Side-chain changes in an antibody Fv designed against a peptidase S24/S26A/S26B/S26C domain-containing protein

The target is a peptidase S24/S26A/S26B/S26C domain-containing protein.

Target sequence: MARGDRVLGWFPVRRVRVRGPSMAPTLADGDVVVVRRSRMPAAGDVVLVRWTSRPGQLSVKRAVRPVDGGWFVLGDNEFGSTDSRELGPAEVLGVVPWRLWPRPRRLPARTPR

Starting heavy and light chains, each numbered sequentially: VH: QVQLQHSGGGLEQPGGSLRISCAASGFTSSYYSDSWVRQAPGKGLQWVSTISVYLGSTHYADSVRGRFTVSRDTSKNMVYLQMNSLRVEDTALYYCVKLRGGRSFWGQGTLVTVSS VL: DIQMTQSPATLSVSPGETVTLSCRASQSVGNVLAWYRHKAGQAPMILVSGNNNLASGAPARFSGSGYGTEFTLTITSLQSEDFAVYYCLQVVGGTYTFGQGTKVEVK

The two are predicted to dock like this:
């Protein structure tokens, strides 16, 4: 689960620090990512979301499919993700195309083969 | 009410093959990963293999990679573990496990014994 | 595979005590570690995901700590259901490794 110190607002691109294990092995706690503001992700994108059921909590997850009220999102961590399976729909705030720290790495969309 | 029913265990000789399976019922979502975990006599838990929840990729412990194959048939709600080139150290109680967020659902296990 | 070493192997304690269990990884796992309780005759139960996120349905008396290679699970005010075997589990790099377990038993 990621906790940004700031909500994206109108800024087109922001840095966000990942909190929690839910995106392992793709992202680890403490990774710094780039978030590009967008309400329209593609399936398989890494996204920053706000939970409809828990306003004020932000998370980094993988977008699966649109649903009524937002997107159904999942963490990559098979054992350590609280996500749409428990919290329901999430509002997508932006797409996460890059990890910047500890080393820069692209985060491409991934979907089932 | 969710249930995981095991079948297919038994006794094999080293070098032999065995397929074990797990039938799922009562699960209302398709968003579960499927794992096999085993416990040898007098030992702790050992992860064996996983089919990931969304991407469907398969992963194996080093001790079984190349010998075991995990698969699932969603139309029959079945999970399988094909075990080839069996070794004495594969002797264990094998559990199928479905994972969803912060919850895990475990079968009762099926015993696989490998001895000459 | 990353090796996970738990200590102690066995811990004898009384109800109501606070206990701390240790888990060491052979190489850094960052914060990607889970703790499970396995009580005889029951399915294992996840307690903590990541280094300190209490799992849904897990009692608040459980807390995790650590990063990298050293991790602990703390149980405050140990209850009767807490006499069980505890496992740490790493989930880095597409492989998963349990520690060998710590048995917590009544003194």
């Amino acid at each position: 689960m990621a906790r940004g110190d700031r909500v994206l607002g109108w800024f087109p691109v922001r840095r966000v620090r990942v909190r929690g294990p839910s995106m392992a092995p793709t992202l680890a706690d403490g990774d710094v990512v780039v978030v590009r503001r967008s309400r329209m992700p593609a399936a398989g994108d890494v996204v920053l979301v706000r939970w409809t059921s828990r306003p004020g909590q932000l998370s980094v997850k993988r977008a699966v499919r649109p649903v009524d009220g937002g997107w159904f999102v999942l963490g990559d961590n098979e054992f350590g993700s609280t996500d749409s399976r428990e919290l329901g729909p999430a509002e997508v705030l932006g797409v996460v195309p890059w990890r910047l720290w500890p080393r820069p790495r692209r985060l491409p969309a991934r979907t089932p083969r | 009410q969710v249930q995981l029913q095991h079948s297919g265990g038994g006794l094999e000789q080293p070098g032999g093959s065995l397929r074990i399976s797990c039938a799922a019922s009562g699960f209302t979502s398709s968003y579960y990963s499927d794992s096999w975990v085993r416990q040898a006599p007098g030992k702790g838990l050992q992860w064996v293999s996983t089919i990931s929840v969304y991407l469907g990729s398969t992963h194996y412990a080093d001790s079984v990679r190349g010998r075991f194959t995990v698969s699932r048939d969603t139309s029959k709600n079945m999970v399988y573990l094909q075990m080839n080139s069996l070794r004495v150290e594969d002797t264990a109680l094998y559990y199928c496990v479905k994972l969803r967020g912060g919850r895990s659902f475990w079968g009762q296990g099926t015993l696989v014994t490998v001895s000459s | 595979d990353i090796q996970m070493t738990q200590s102690p192997a066995t811990l004898s304690v009384s109800p109501g005590e606070t206990v701390t269990l240790s888990c060491r990884a052979s190489q850094s796992v960052g914060n990607v570690l889970a703790w499970y309780r396995h009580k005889a005759g029951q399915a294992p139960m996840i307690l903590v995901s990541g280094n300190n996120n209490l799992a849904s349905g897990a009692p608040a008396r459980f807390s995790g700590s650590g990063y990298g290679t050293e991790f602990t699970l703390t149980i405050t005010s140990l209850q009767s259901e807490d006499f069980a075997v505890y496992y740490c589990l790493q989930v880095v790099g597409g492989t998963y490794t349990f520690g060998q377990g710590t048995k917590v038993e009544v003194k």

All structures and changes in binding are computed predictions, unconfirmed by measurement.

1. The first mutant carries light N53→H, in CDR-L2, where the asparagine makes no lasting contact with the target. Grafting this swap onto the starting design is predicted to loosen its grip greatly. The mutant has no reliable placement on the target, and the contacts do not explain so large an effect.

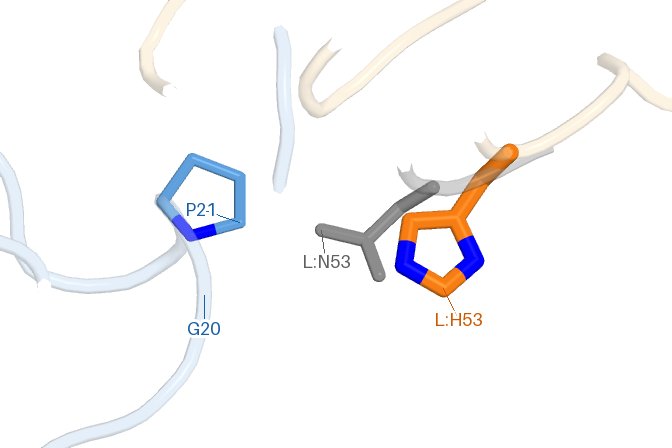
Light N53→H near target G20 and P21, with the old side chain gray, the new one orange and target residues blue. Dashes in these pictures mark polar contacts in a single prediction; some don't hold up in repeat predictions, and the text doesn't count them.

2. This mutant combines heavy Y54→F/L55→S with light S56→N. In CDR-H2, heavy Y54 lies against target R62, V64, L74, T111 and P112, and heavy L55 against target R110 and T111; light S56 has no steady partner. The mutant is predicted to be a far worse binder than the best design so far. Its position is uncertain. Losing the tyrosine hydroxyl or the leucine's nonpolar bulk could be responsible, but the two cannot be separated here.

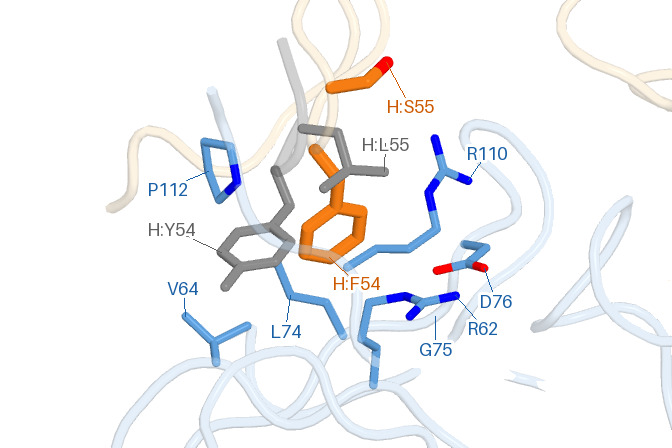
Heavy Y54→F/L55→S, overlaid on the earlier design's pose, near target R62, V64, L74, R110 and P112.

3. Heavy L55→Y/L99→I is joined by light S56→K. Heavy L55 rests on target R110 and T111, heavy L99 in CDR-H3 meets target F79, and light S56 makes no regular contact. The mutant shows much poorer predicted binding. No dependable complex emerges. A larger ring or a differently branched side chain may fit badly where leucine sits, although the added lysine could also contribute.

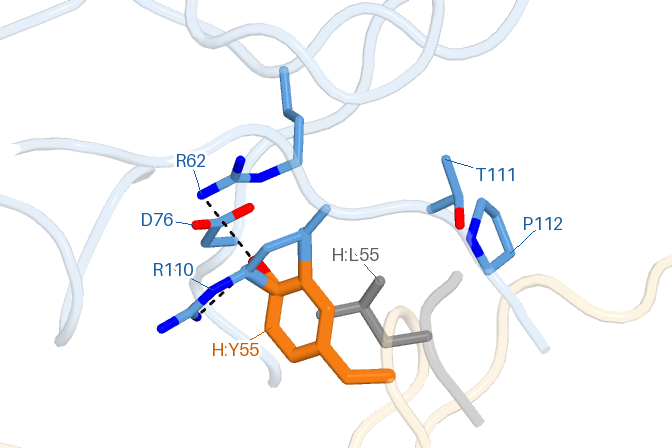
Heavy L55→Y near target R62, R110, T111 and P112.

4. The swaps are heavy S33→R/Y54→R and light S49→T. Heavy S33 in CDR-H1 touches target E78, heavy Y54 covers the patch around target V64 and L74, and light S49 in the framework grazes target F79. The model estimates that they sharply diminish binding. The Fv finds no convincing position. Arginine might seem a good partner for target E78, but it is far larger than serine, and at heavy 54 it brings positive charge toward target R62. Either could be costly.

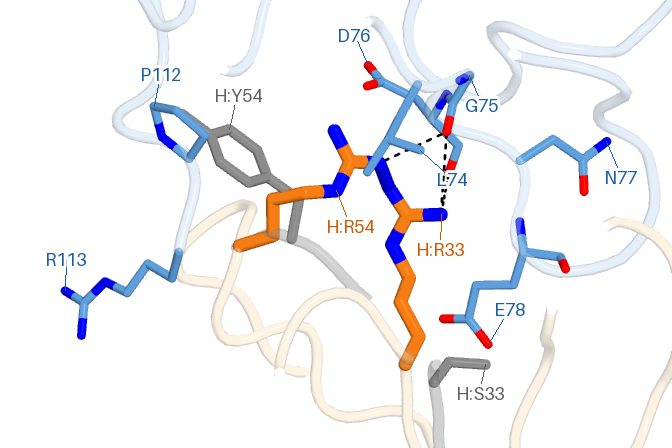
Heavy S33→R/Y54→R near target L74, D76, E78 and P112.

5. Light L89→G removes a CDR-L3 side chain that presses against target F79. Grafting it onto the best design so far leaves the predicted grip about the same, and it is not kept. The glycine loses that contact, while heavy G102 gains a main-chain hydrogen bond with target F79. The leucine appears dispensable, perhaps because other residues still surround the ring.

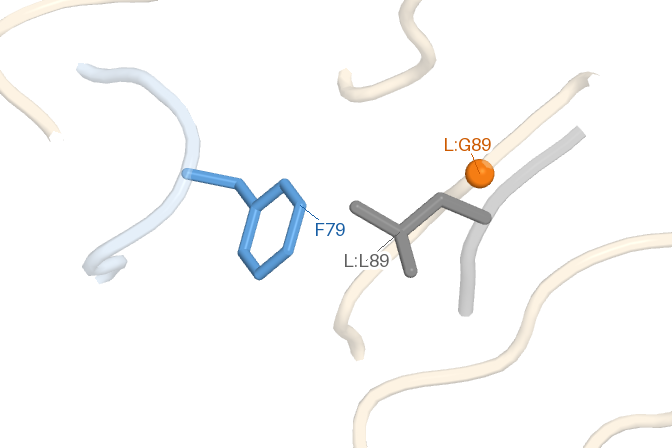
Light L89→G beside target F79.

6. This mutant pairs heavy V53→I with light V91→T/T95→S. Heavy V53 touches target E78 and shares a backbone hydrogen bond with it, light V91 contacts target F79, and light T95 has no stable partner. It is expected to be a worse binder than the best design so far. Its placement is unreliable. Extra bulk beside target E78 or a hydroxyl against the target F79 ring could each account for the decline.

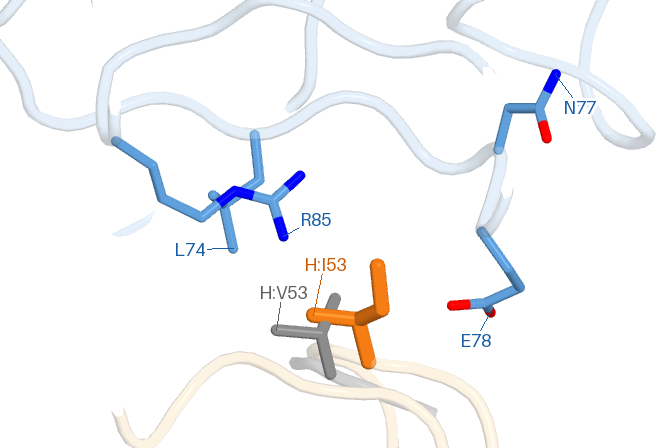
Heavy V53→I near target L74, N77, E78 and R85.

7. Heavy V53→G/G102→S is combined with light L89→V. Heavy V53 and light L89 contact target E78 and F79, respectively, while heavy G102 has no consistent contact. The mutant shows essentially unchanged predicted binding and is set aside. Heavy G53 only brushes target E78, heavy S102 grazes target S81 and E86, and light V89 makes no steady contact. Heavy Y31 also loses its packing against target R85. Smaller residues seem tolerable at heavy 53 and light 89, although the serine might be compensating.

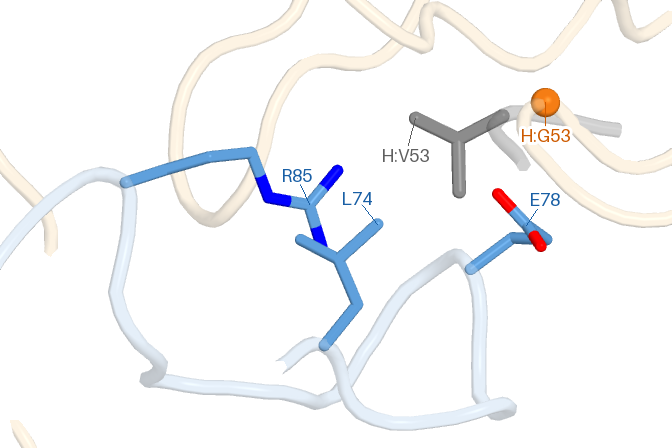
Heavy V53→G near target L74, E78 and R85.

8. Heavy L55→V alone shortens the side chain resting on target R110 and T111. The model estimates that this swap diminishes binding. The complex can no longer be placed with confidence. Valine is still nonpolar, so leucine's reach and shape probably matter, which is consistent with the losses in mutants 2 and 3.

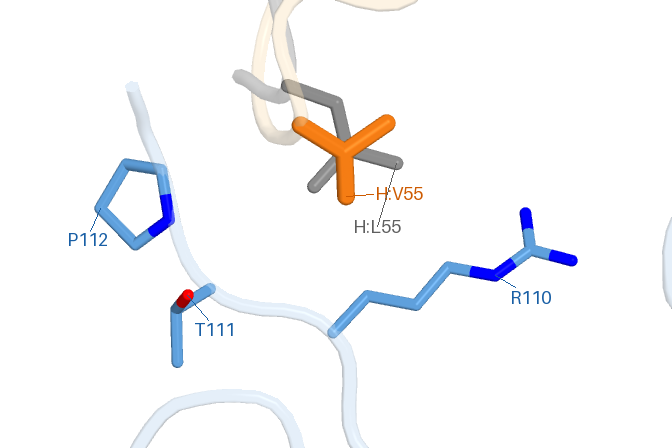
Heavy L55→V beside target R110, T111 and P112.

9. Heavy L99→Y accompanies light G50→E/V91→W. Heavy L99 and light V91 both flank target F79, whereas light G50 makes no persistent contact. Grafting these swaps onto the best design so far is predicted to loosen its grip severely. No trustworthy arrangement results. Two larger aromatic residues may crowd the space that receives target F79, though the new glutamate cannot be excluded as a cause.

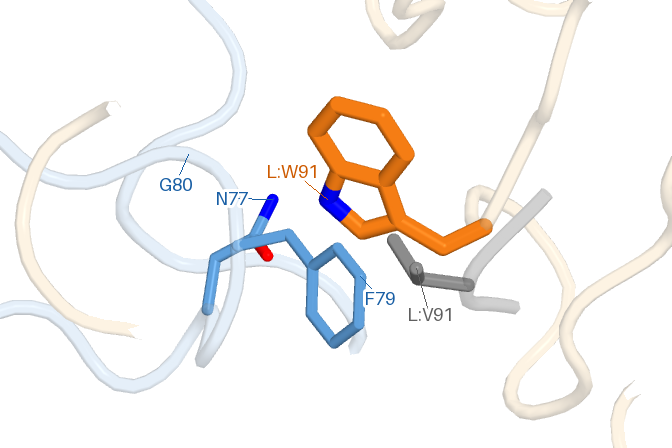
Light V91→W near target N77, F79 and G80.

10. The swaps are heavy Y31→R/G101→R and light L89→F. Heavy Y31 hydrogen-bonds to target R65 and lies against target F72, L74 and R85. Heavy G101 skims target E78, F79, S81, R85 and E86, and light L89 contacts target F79. The mutant is a much worse predicted binder than the best design so far. Its binding position is unresolved. Plausible causes include repulsion from the target's arginines and crowding where glycine and leucine sit.

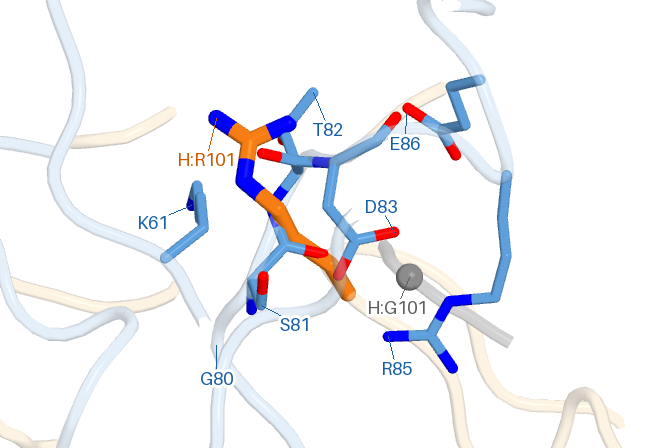
Heavy G101→R, overlaid on the earlier design's pose, near target S81, D83, R85 and E86.

11. Heavy Y31→W/L55→M/G101→D alters a residue in each heavy-chain loop. These positions face target R65, F72, L74 and R85, target R110 and T111, and, lightly, the target stretch from E78 to E86. The mutant shows far poorer computed binding. It has no well-defined placement. As in mutant 10, heavy 101 may lack room for a side chain, but the bulky tryptophan or the loss of heavy L55 could also be responsible.

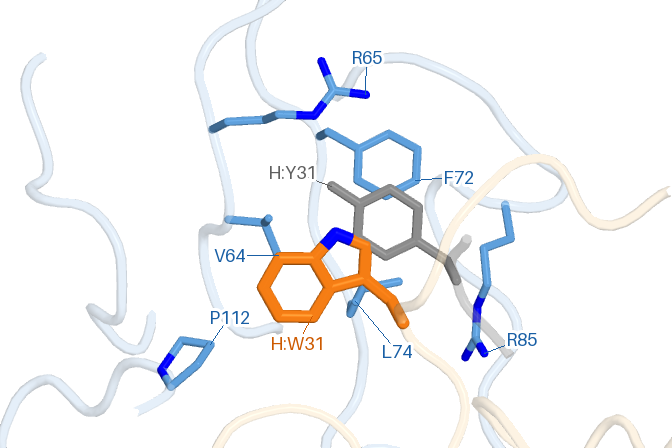
Heavy Y31→W, overlaid on the earlier design's pose, near target R65, F72, L74 and R85.

12. Heavy R100→E reverses the charge of a CDR-H3 residue that lies along target R85 and hydrogen-bonds to its backbone. The model estimates that binding is greatly diminished. The Fv cannot be positioned reliably. Glutamate cannot donate arginine's side-chain hydrogen bond, and it may be repelled by the neighboring target E86.

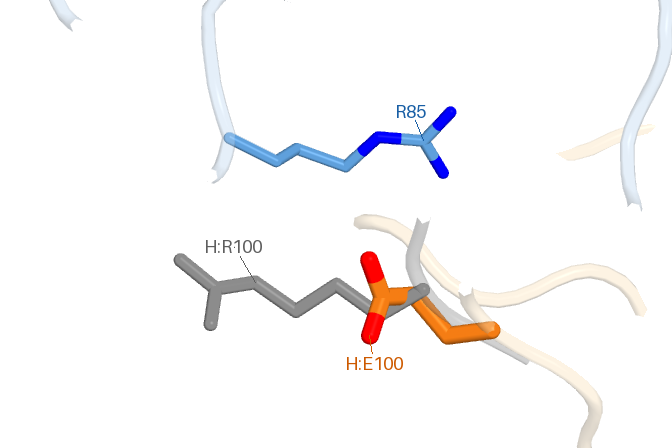
Heavy R100→E beside target R85.

13. This mutant carries light N53→K/G94→T/Y96→W. Light N53 and G94 have no steady contacts, while light Y96 in CDR-L3 meets target E78 and F79. Grafting the swaps onto the best design so far improves its predicted grip, and all three are carried forward. Light K53 grazes target T82, light T94 brushes target P25, and light W96 retains packing only against target F79. The broader ring may cover that phenylalanine better, but no swap can be credited individually. Light 53 evidently can change, despite mutant 1.

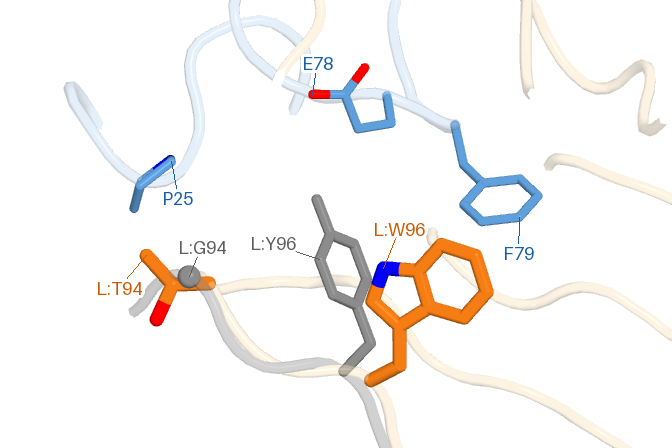
Light G94→T/Y96→W near target P25, E78 and F79.

14. Heavy Y31→M replaces the tyrosine that hydrogen-bonds to target R65 and contacts target F72, L74 and R85. The mutant is predicted to be about as good a binder as the best design so far, and tyrosine is retained. Methionine loses the bond to target R65, but still lies against target F72 and L74 and has a backbone hydrogen bond with target R85. Well-fitting nonpolar coverage may matter more here than the hydroxyl.

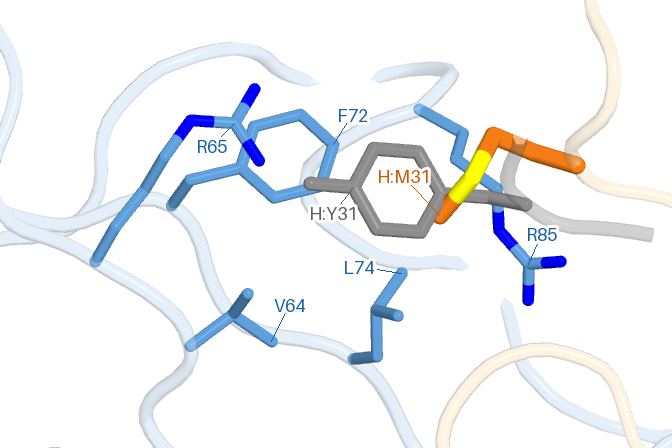
Heavy Y31→M among target R65, F72, L74 and R85.

15. Light V32→A trims a CDR-L1 side chain that rests against target P21. The mutant shows much better predicted binding and becomes the best design so far. Alanine only brushes the proline, yet light N31 gains a hydrogen bond to target D29, and heavy T50 and light W96 now contact target E78. The valine may have acted as a wedge, so that trimming it lets both chains settle more closely.

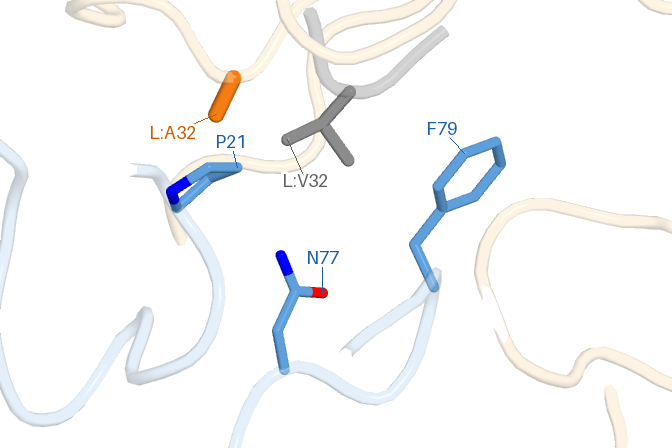
Light V32→A near target P21, N77 and F79.

16. The swaps are light N51→D/V92→Y/G93→S. Light N51 has no lasting contact, light V92 grazes target A24 and P25, and light G93 grazes target P25. The model estimates that together they boost binding, and all are kept. Light Y92 lies against target A24 and A28, while light S93 still only brushes target P25 and light D51 has no steady partner. The ring's coverage of small nonpolar residues is a plausible source of the gain, although it is not tested alone.

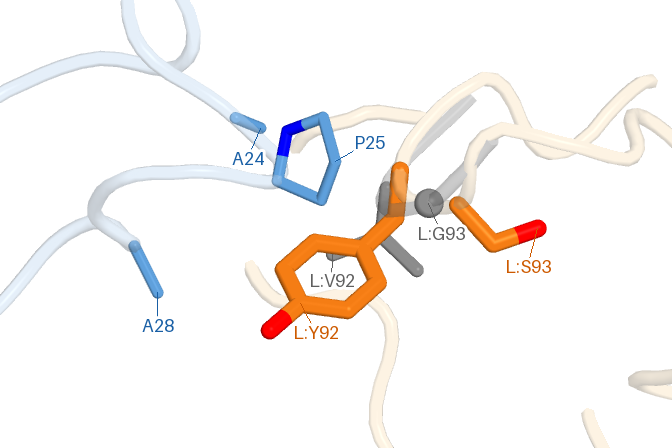
Light V92→Y/G93→S near target A24, P25 and A28.

17. Heavy R100→K preserves the charge of an arginine that contacts target R85, hydrogen-bonds to its backbone and by now forms a salt bridge with target E86. Grafting it onto the best design so far loosens the predicted grip. Lysine touches both residues but forms neither polar interaction. Heavy V53 gains contact with target R85, while heavy Y54 loses target R62 and heavy L55 loses target T111. Together with mutant 12, this suggests that arginine's reach and hydrogen-bonding geometry matter beyond its charge.

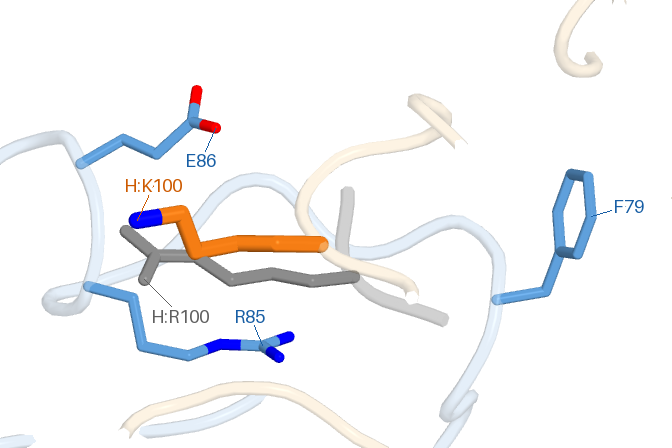
Heavy R100→K near target F79, R85 and E86.

The best design overall is mutant 16, which has a confidently modelled interface and is predicted to bind far better than the start. It carries light V32→A/N51→D/N53→K/V92→Y/G93→S/G94→T/Y96→W, with the heavy chain unchanged.

Final sequences: VH: QVQLQHSGGGLEQPGGSLRISCAASGFTSSYYSDSWVRQAPGKGLQWVSTISVYLGSTHYADSVRGRFTVSRDTSKNMVYLQMNSLRVEDTALYYCVKLRGGRSFWGQGTLVTVSS VL: DIQMTQSPATLSVSPGETVTLSCRASQSVGNALAWYRHKAGQAPMILVSGDNKLASGAPARFSGSGYGTEFTLTITSLQSEDFAVYYCLQVYSTTWTFGQGTKVEVK

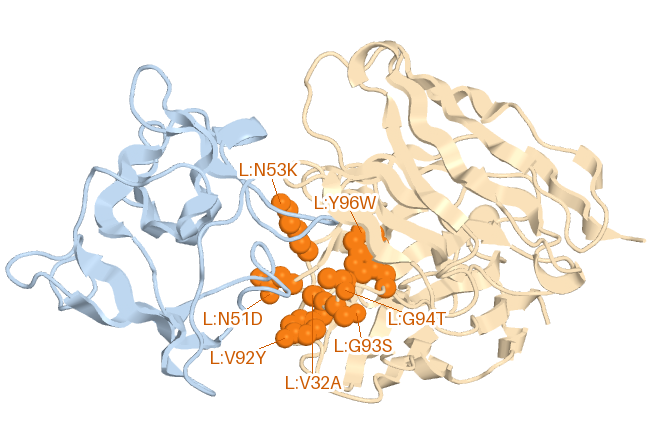
The final complex, with the target pale blue, the binder pale orange and side chains that differ from the start as orange spheres.

The predictions favor a binder that encloses the target's E78–F79 loop. Target F79 is met by nonpolar and aromatic side chains, including heavy L99 and light Y36, V91 and W96, while light L89 can be smaller. Target E78 lies against the small heavy S33, T50 and S52. On the heavy-chain side, the favored residues are arginine at 100 for target R85 and E86, leucine at 55 for target R110 to P112, and tyrosine or methionine at 31 for target F72 and L74. Heavy Y54 and G101 also seem worth preserving, although they change only alongside other swaps.

On the light-chain side, the predictions favor alanine at 32 beside target P21, which appears to let light N31 reach target D29, and, less certainly, tyrosine at 92 over target A24 and A28. They argue against replacing heavy R100 even with lysine, shortening heavy L55, or placing histidine at light 53. Mutants with several swaps add more tentative warnings against crowding target F79 from heavy 99 or light 89 and 91, and against introducing arginine at heavy 31, 33 or 54.